# Side-chain swaps in a nanobody against a DUF7660 protein

The target is a DUF7660 domain-containing protein from a Chitinophagaceae bacterium.

Target sequence: MQFPDTNNINSRESFIEFIELLHADLNQNKEKWENSTLETFLETLAQYAKDIQGYYDYSTPGINADTPSWKVFADMLIGASVYE

Starting nanobody, numbered sequentially along its chain: QVQLQESGGGLVQAGDSLRLSCAASGRTLKGVAMGWFRQAPGKEREFVAASSRRTKYADSVKGRFTISRNNAKNTVYLQMNSLKPEDTAVYYCVARPFPSRKRITDPDSMDYWGQGTQVTVSS

Computed backbone of the complex, before any changes:
């Protein structure tokens, strides 16, 4: 999957660039977005935000989702696009 | 690493019920999609059911099969009612720890597969 590496999303500027890429991805690859409407995306964003600590515990031990960061916010947005 | 162990398969008659269980072991599985695929002889692997944010079923089993989950035990169950000879297959427990662009109905979206349990429904 061709989302940017969120490890490099560490500033307001890089987060803005990320959002622009995410928007372009929705326009270009809408069929790959499980949650492609505002209603489903926001509903799922809340659900994935609840679950994302499990993802970090599995994949990247040491990341605490309760510590806000541009990376964590970007990860939540990516997950919300595809979380089933 | 996640390890999946199925149980509950066997030989039954058409119309019977059967309950499959799958215990997962390893790291935390909160938020992990778990489910079942099956493969009949000479056929491709077919999606049966999954439990994630939502429960999803293949059309061929809706109304007859019910997936349920006990997160405290990291266990998923498949209650199979009104079994038909067409349900004869090896049933695989599956898990996907991450959300993915591949659909949950696509066997290639699953990272972990159990060894399978045979379900045989005689007419």
């Amino acid at each position: 999957m061709q989302f940017p590496d969120t490890n490099n999303i560490n500033s307001r500027e890089s987060f803005i660039e990320f959002i622009e890429l995410l928007h372009a991805d929705l326009n270009q690859n809408k069929e790959k977005w499980e949650n492609s409407t505002l209603e489903t995306f926001l509903e799922t964003l809340a659900q994935y935000a609840k679950d994302i600590q499990g993802y970090y515990d599995y994949s990247t031990p040491g990341i605490n989702a309760d510590t806000p960061s541009w990376k964590v916010f970007a990860d939540m947005l990516i997950g919300a696009s595809v979380y089933e | 690493q996640v390890q999946l162990q199925e149980s509950g398969g066997g030989l039954v008659q058409a119309g019977d019920s059967l309950r499959l269980s799958c215990a997962a072991s390893g790291r935390t599985l909160k938020g992990v999609a778990m489910g079942w695929f099956r493969q009949a002889p000479g056929k491709e692997r077919e999606f049966v059911a999954a439990s994630s944010r939502r429960t999803k079923y293949a059309d061929s089993v809706k109304g007859r099969f019910t997936i349920s989950r006990n997160n405290a035990k990291n266990t998923v169950y498949l209650q199979m009612n009104s079994l038909k000879p067409e349900d004869t297959a090896v049933y695989y427990c599956v898990a996907r720890p991450f959300p993915s662009r591949k659909r949950i109905t696509d066997p290639d979206s699953m990272d972990y597969w159990g060894q399978g349990t045979q379900v045989t429904v005689s007419s």

The structures here are all computed, so read every effect on binding as a prediction rather than a measurement.

## 1. Design F98K

Should we worry that F98K might wreck binding? No, it is predicted to enhance it, and this design becomes the incumbent, the best so far.

The nanobody's F98, in CDR3, lies against Y55, Y58 and S59 on a target helix. Lysine keeps only the contact with Y55. Its positive charge may suit this acidic target, but no new salt bridge appears, and the contacts alone do not explain the gain.

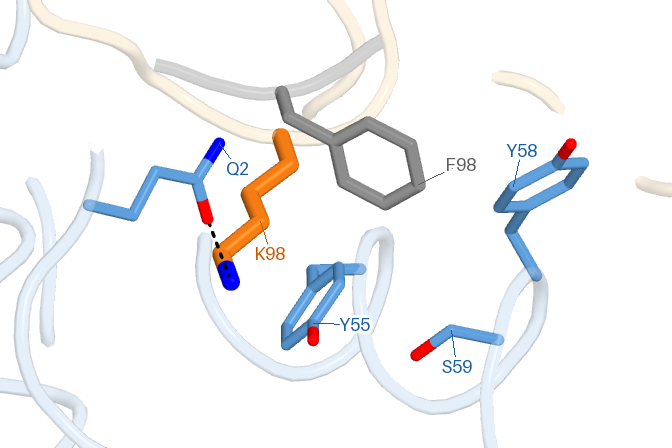
F98K beside target Q2, Y55, Y58 and S59, with the old side chain in gray, the new one in orange and the target's residues in blue. Here and below, any dashes link polar atoms that lie close in one sampled model; the text follows the consensus of the predictions, so the two can differ.

## 2. Design L29G+K30R+K56Y+R96K

How does L29G+K30R+K56Y+R96K alter the way the nanobody recognises the target? Predicted recognition improves, and all four swaps are carried forward.

In CDR1, position 29 has no lasting contact before or after. K30 only grazes target G54, whereas R30 forms a salt bridge with target D51, despite lying near the like-charged K50. In CDR2, a glancing contact with E84, the target's last residue, gives way to Y56 resting on it and hydrogen-bonding to its backbone. CDR3's K96 keeps arginine's salt bridge to E84, while the nanobody's R27 loses hold of target D57 and Y58. The new polar bonds may help, but no single swap can be credited.

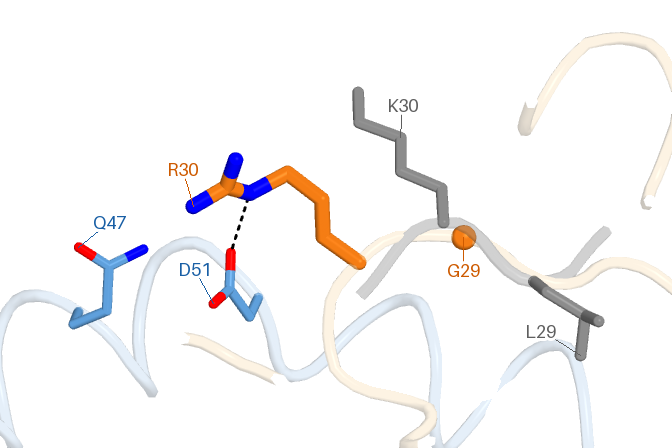
K30R and L29G, with target Q47 and D51.

## 3. Design R101S+Y112F

If R101S+Y112F were built, would it beat the incumbent at binding? Probably not; the two are predicted to be about even, so the incumbent stays.

Both swaps are in CDR3. Serine gives up R101's salt bridge to target D25, its contact with F3 and its hydrogen bond to M1's backbone. It still touches target K32, now without a like charge. F112 lies against target Y58 as tyrosine does, and the nanobody's R103 gains a hydrogen bond to target E31's backbone. The losses and gains may cancel.

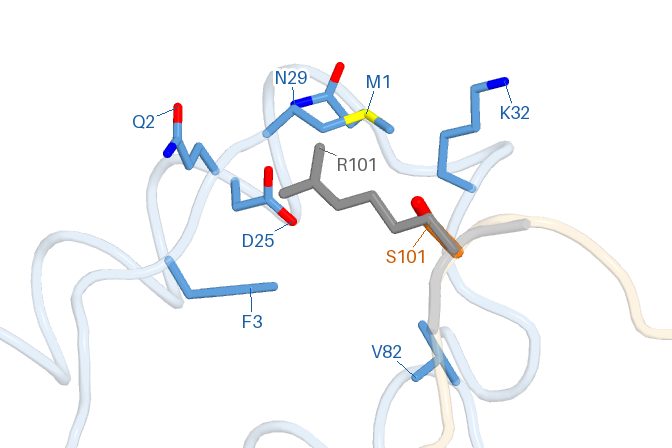
R101S among target residues including M1, F3, D25 and K32.

## 4. Design R103L

Is the effect of R103L on affinity positive, negative or null? It is predicted to be negative, and arginine stays.

CDR3's R103 forms a salt bridge with E34 in a target loop. Leucine, shorter and uncharged, merely brushes E34 and E84. The nanobody's T28 picks up a contact with target Y58, but that apparently cannot make up for the lost charge pair.

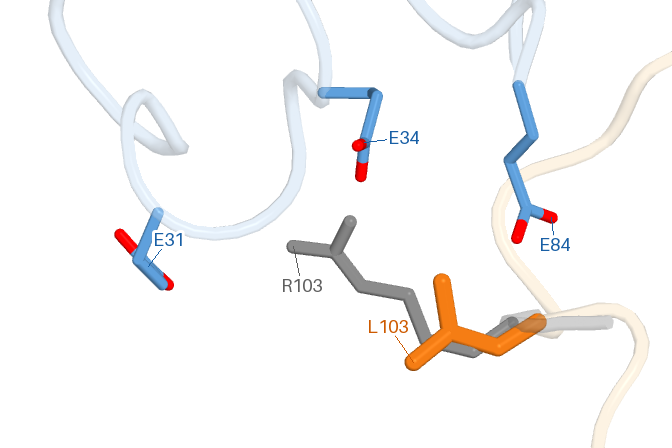
R103L with target E31, E34 and E84.

## 5. Design S52E+S100M

Does S52E+S100M leave binding intact? No, predicted binding is severely impaired, and neither swap is kept.

In the incumbent, CDR2's S52 lightly touches target Y83 and E84, and CDR3's S100 lightly touches target V82. The variant cannot be placed reliably on the target, so its contacts are unknown. Glutamate might repel E84, and either larger side chain might crowd the site.

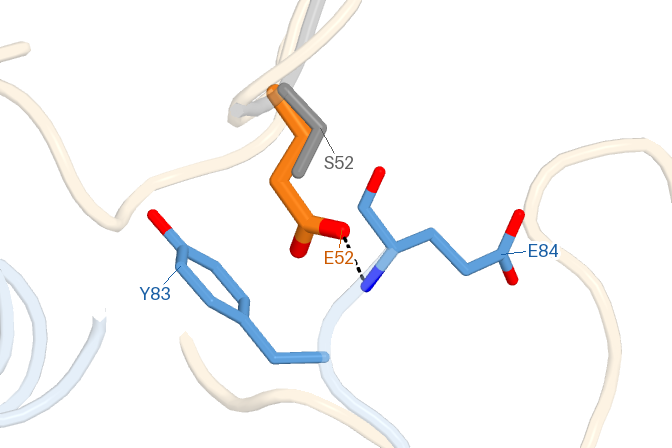
S52E with target Y83 and E84.

## 6. Design R30K+R103M

True or false: R30K+R103M strengthens binding. False; modelled binding gets weaker, and the incumbent stands.

The nanobody's K30 still touches target D51 and is no longer close to K50, but it lacks arginine's salt bridge. M103 settles against target E84 and forfeits the bridge to E34. That second loss echoes R103L, although the swap at position 30 may share the blame.

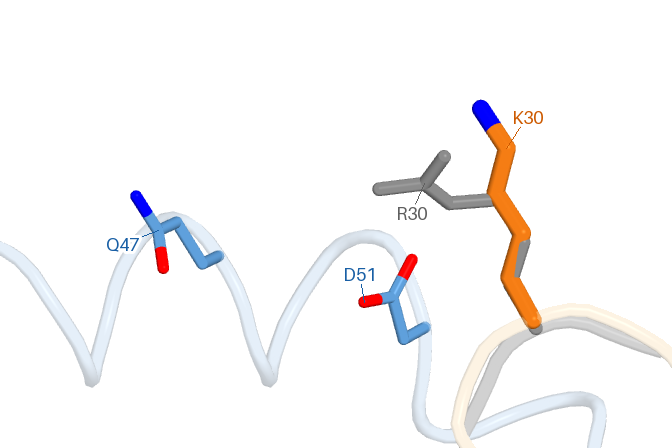
R30K with target Q47 and D51.

## 7. Design Y56R

Is there reason to fear that Y56R will ruin binding? No, it seems to leave predicted binding alone, and tyrosine is retained.

The nanobody's Y56 rests on target E84 and hydrogen-bonds to its backbone. Arginine forms a salt bridge with E84 instead, but the nanobody's K96 loses its own bridge to that residue. The glutamate appears simply to change partners.

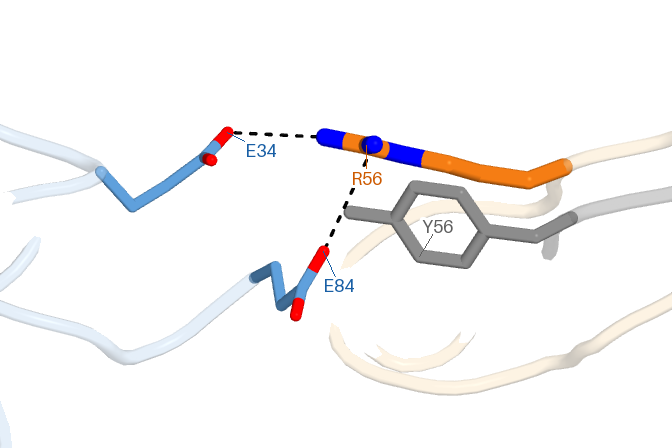
Y56R with target E34 and E84.

## 8. Design Y112P

What does Y112P do to recognition of the target? Recognition is predicted to improve, making this the new incumbent.

Y112, late in CDR3, sits against target Y58, which proline only skims here. Reduced contact does not explain a gain. Proline restricts the backbone and might steady the loop, but that is conjecture.

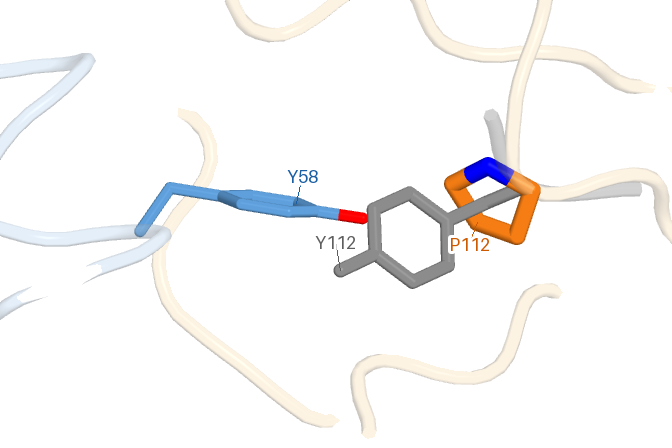
Y112P with target Y58.

## 9. Design R54K

Would an R54K variant outdo the incumbent at binding? Probably not; they come out about level in the prediction, and the swap is set aside.

CDR2's R54 makes only faint contact with target E34 and E84, and lysine only with E84. The nanobody's R101 also slips off target F3. Keeping the same charge at a lightly engaged position plausibly changes little.

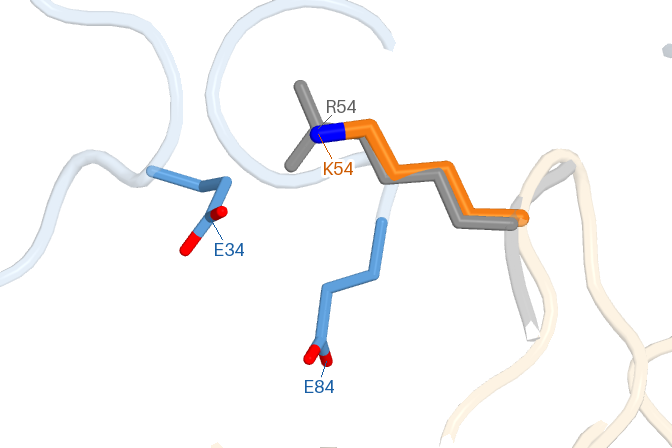
R54K with target E34 and E84.

## 10. Design R53K+R103Y

Is R53K+R103Y positive, negative or neutral for affinity? The computed effect is negative, so both arginines remain.

The nanobody adopts a different pose. CDR2's R53 hydrogen-bonds to target T44 and lies against Y83 and E84. K53 keeps T44 and E84, leaves Y83, and adds hydrogen bonds with N35 and E34. Y103 abandons the E34 salt bridge to touch target F3, N29, K32 and V82, hydrogen-bonding to D25 and N29. These many contacts belong to another arrangement, and they do not reveal which swap is responsible.

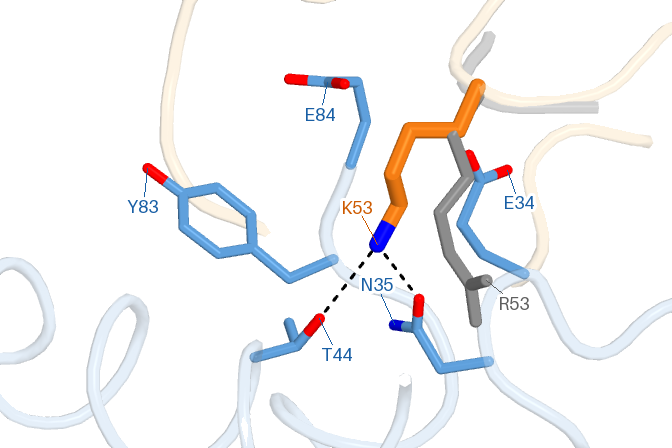
R53K with target E34, N35, T44, Y83 and E84, the old nanobody laid onto the new pose.

## 11. Design V32A

Does binding survive V32A intact? No, it is predicted to suffer badly, and valine stays.

CDR1's V32 presses against target Y58, while alanine makes no lasting contact. The nanobody's P99 also loses target G79, though R103 gains a hydrogen bond to target E31's backbone. So large a penalty for two carbons suggests that valine both fills hydrophobic space and supports the neighbouring loop.

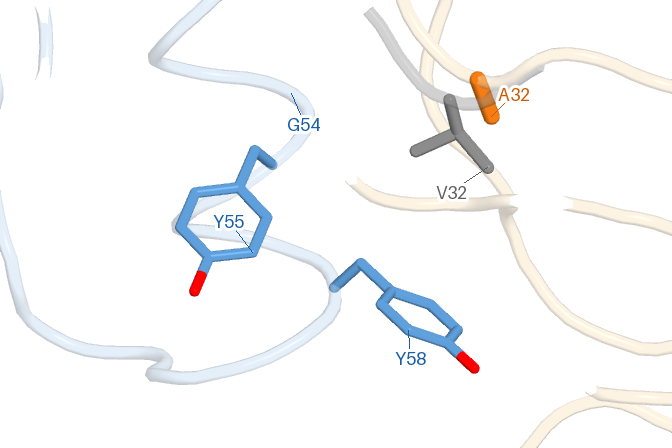
V32A with target G54, Y55 and Y58.

## 12. Design R54S+P97R

True or false: R54S+P97R tightens binding. False; predicted binding is much weaker, and both swaps are dropped.

The nanobody's S54 grazes target E84 but no longer E34. In CDR3, R97 touches target Y58 just as proline does, and R101 loses target F3. These modest changes do not account for the drop. A charge at 97 may fit poorly among the target's tyrosines, or removing the charge at 54 may matter.

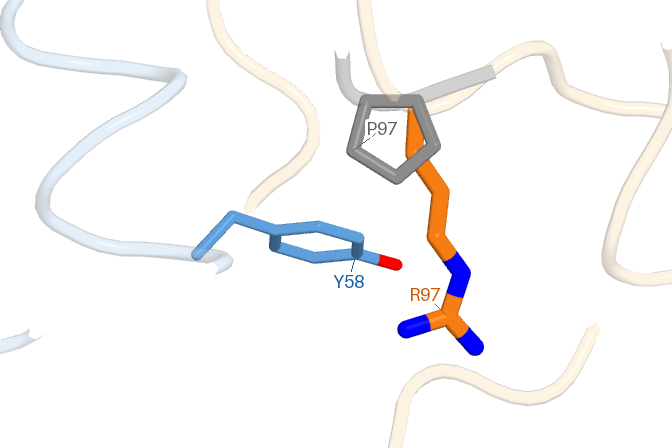
P97R with target Y58.

## 13. Design G31F+R54K

Should we be concerned that G31F+R54K could spoil binding? No, it is expected to enhance it, and the pair enters the incumbent.

CDR1's G31 only brushes target D51 and Y83, whereas phenylalanine sets a ring against Y58. The nanobody's V32 moves from Y58 to target Y48 and Y83, R103 bonds to target E31's backbone, and R101 leaves target F3. K54 remains peripheral. Since R54K alone makes little difference on the same incumbent, G31F is the likely source of the gain, perhaps through fuller packing among the target's tyrosines.

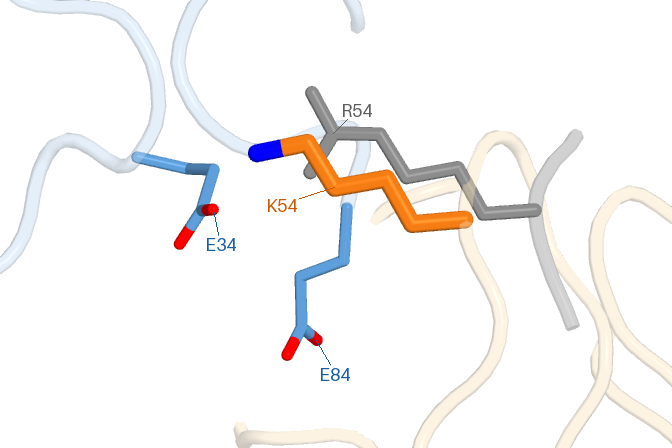
R54K with target E34 and E84.

## 14. Design R30Y+P97F

How does R30Y+P97F change recognition of the target? Modelled recognition improves, and both swaps are carried forward.

The nanobody's Y30 lies against target D51 without arginine's salt bridge, so that bridge is not essential. F97 extends proline's contact with target Y58 to Y55 and S59, the same patch that F98 originally covers. The nanobody's D111 also comes to rest on Y58. Broader aromatic packing along the helix is a plausible reason, though neither swap is tried alone.

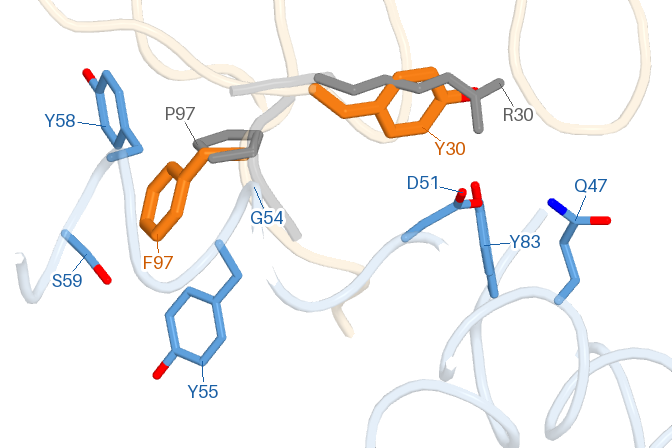
R30Y and P97F with target residues including D51, Y55, Y58 and S59.

## 15. Design R53F+D111G

Suppose R53F+D111G were made: would it bind better than the incumbent? Probably not; it is predicted to fall far short, and the incumbent holds.

The nanobody's R53 hydrogen-bonds to target N35, T44 and the backbone of Y83. Phenylalanine touches target E43, T44, Q47 and Y83 but cannot supply those bonds. In CDR3, glycine removes D111's hydrogen bond and packing with target Y58. The nanobody's F31 also loses Y58, and F97 loses Y55 and S59. New bonds from its R27 and K54 to the target backbone apparently do not compensate, and either swap could drive the decline.

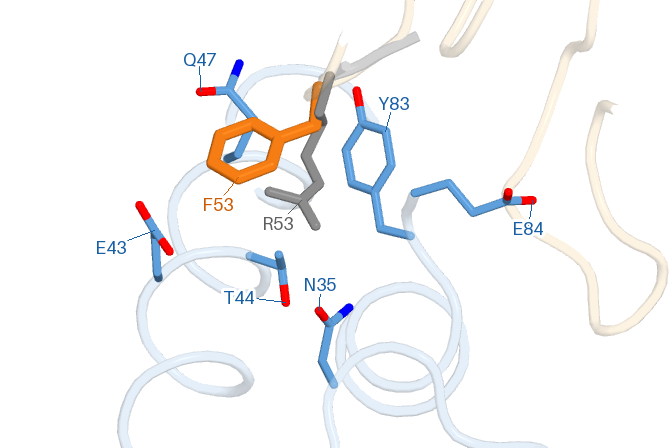
R53F with target N35, E43, T44, Q47, Y83 and E84.

## 16. Design D111Q

Is the effect of D111Q on affinity positive, negative or null? It is predicted to be essentially null, so aspartate stays.

Glutamine at this nanobody position both touches and hydrogen-bonds to target Y58, as aspartate does. The negative charge therefore seems dispensable when a polar side chain preserves the contact.

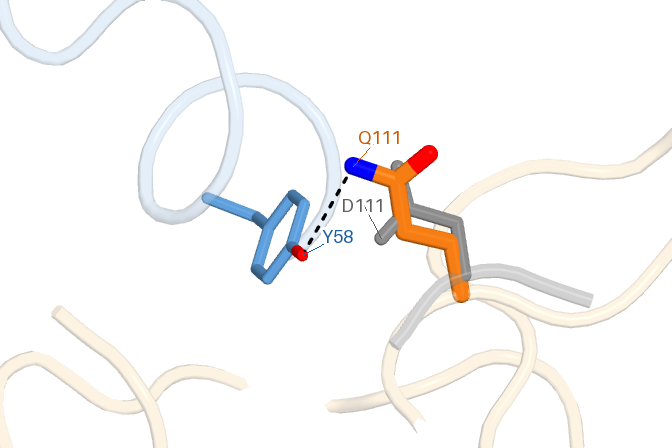
D111Q with target Y58.

## What this target wants from a binder

The best design is the incumbent from design 14, which is predicted to bind far better than the start. It carries L29G+K30Y+G31F+R54K+K56Y+R96K+P97F+F98K+Y112P.

Final nanobody: QVQLQESGGGLVQAGDSLRLSCAASGRTGYFVAMGWFRQAPGKEREFVAASSRKTYYADSVKGRFTISRNNAKNTVYLQMNSLKPEDTAVYYCVAKFKPSRKRITDPDSMDPWGQGTQVTVSS

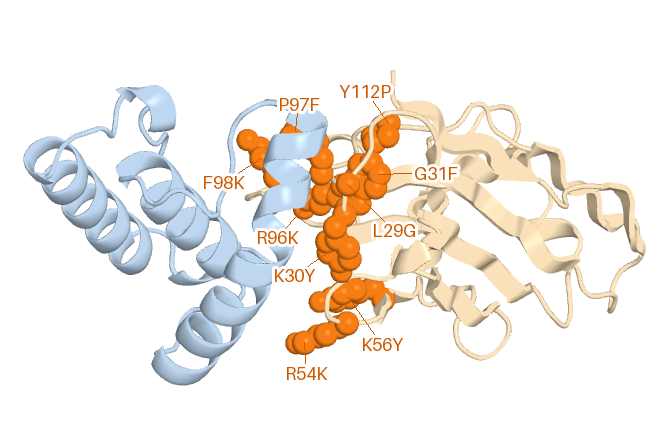
The final complex, with the target in pale blue, the nanobody in pale orange and the side chains that differ from the start as orange spheres.

The predictions favor aromatic and hydrophobic cover for the target's tyrosines. The nanobody's F31, F97 and P112 gather around target Y58, with a polar residue at 111 hydrogen-bonding to it. F97 and K98 meet target Y55, V32 and P99 lie against Y48 and Y83, and Y30 rests on D51.

They also favor well-placed charges and hydrogen bonds. The nanobody's R103 pairs with target E34, and R53 bonds to N35, T44 and Y83. Target E84 is held by the nanobody's K96, Y56 and I104, and a second positive partner at 56 adds no predicted benefit. R101's bridge to target D25 looks more negotiable.

The clearest things to avoid, by these predictions, are shrinking the nanobody's V32 and giving up the positive charge at 103. Replacing R53, enlarging S52 and S100, and making R54S, P97R or D111G also call for caution, though each is tried only alongside another swap.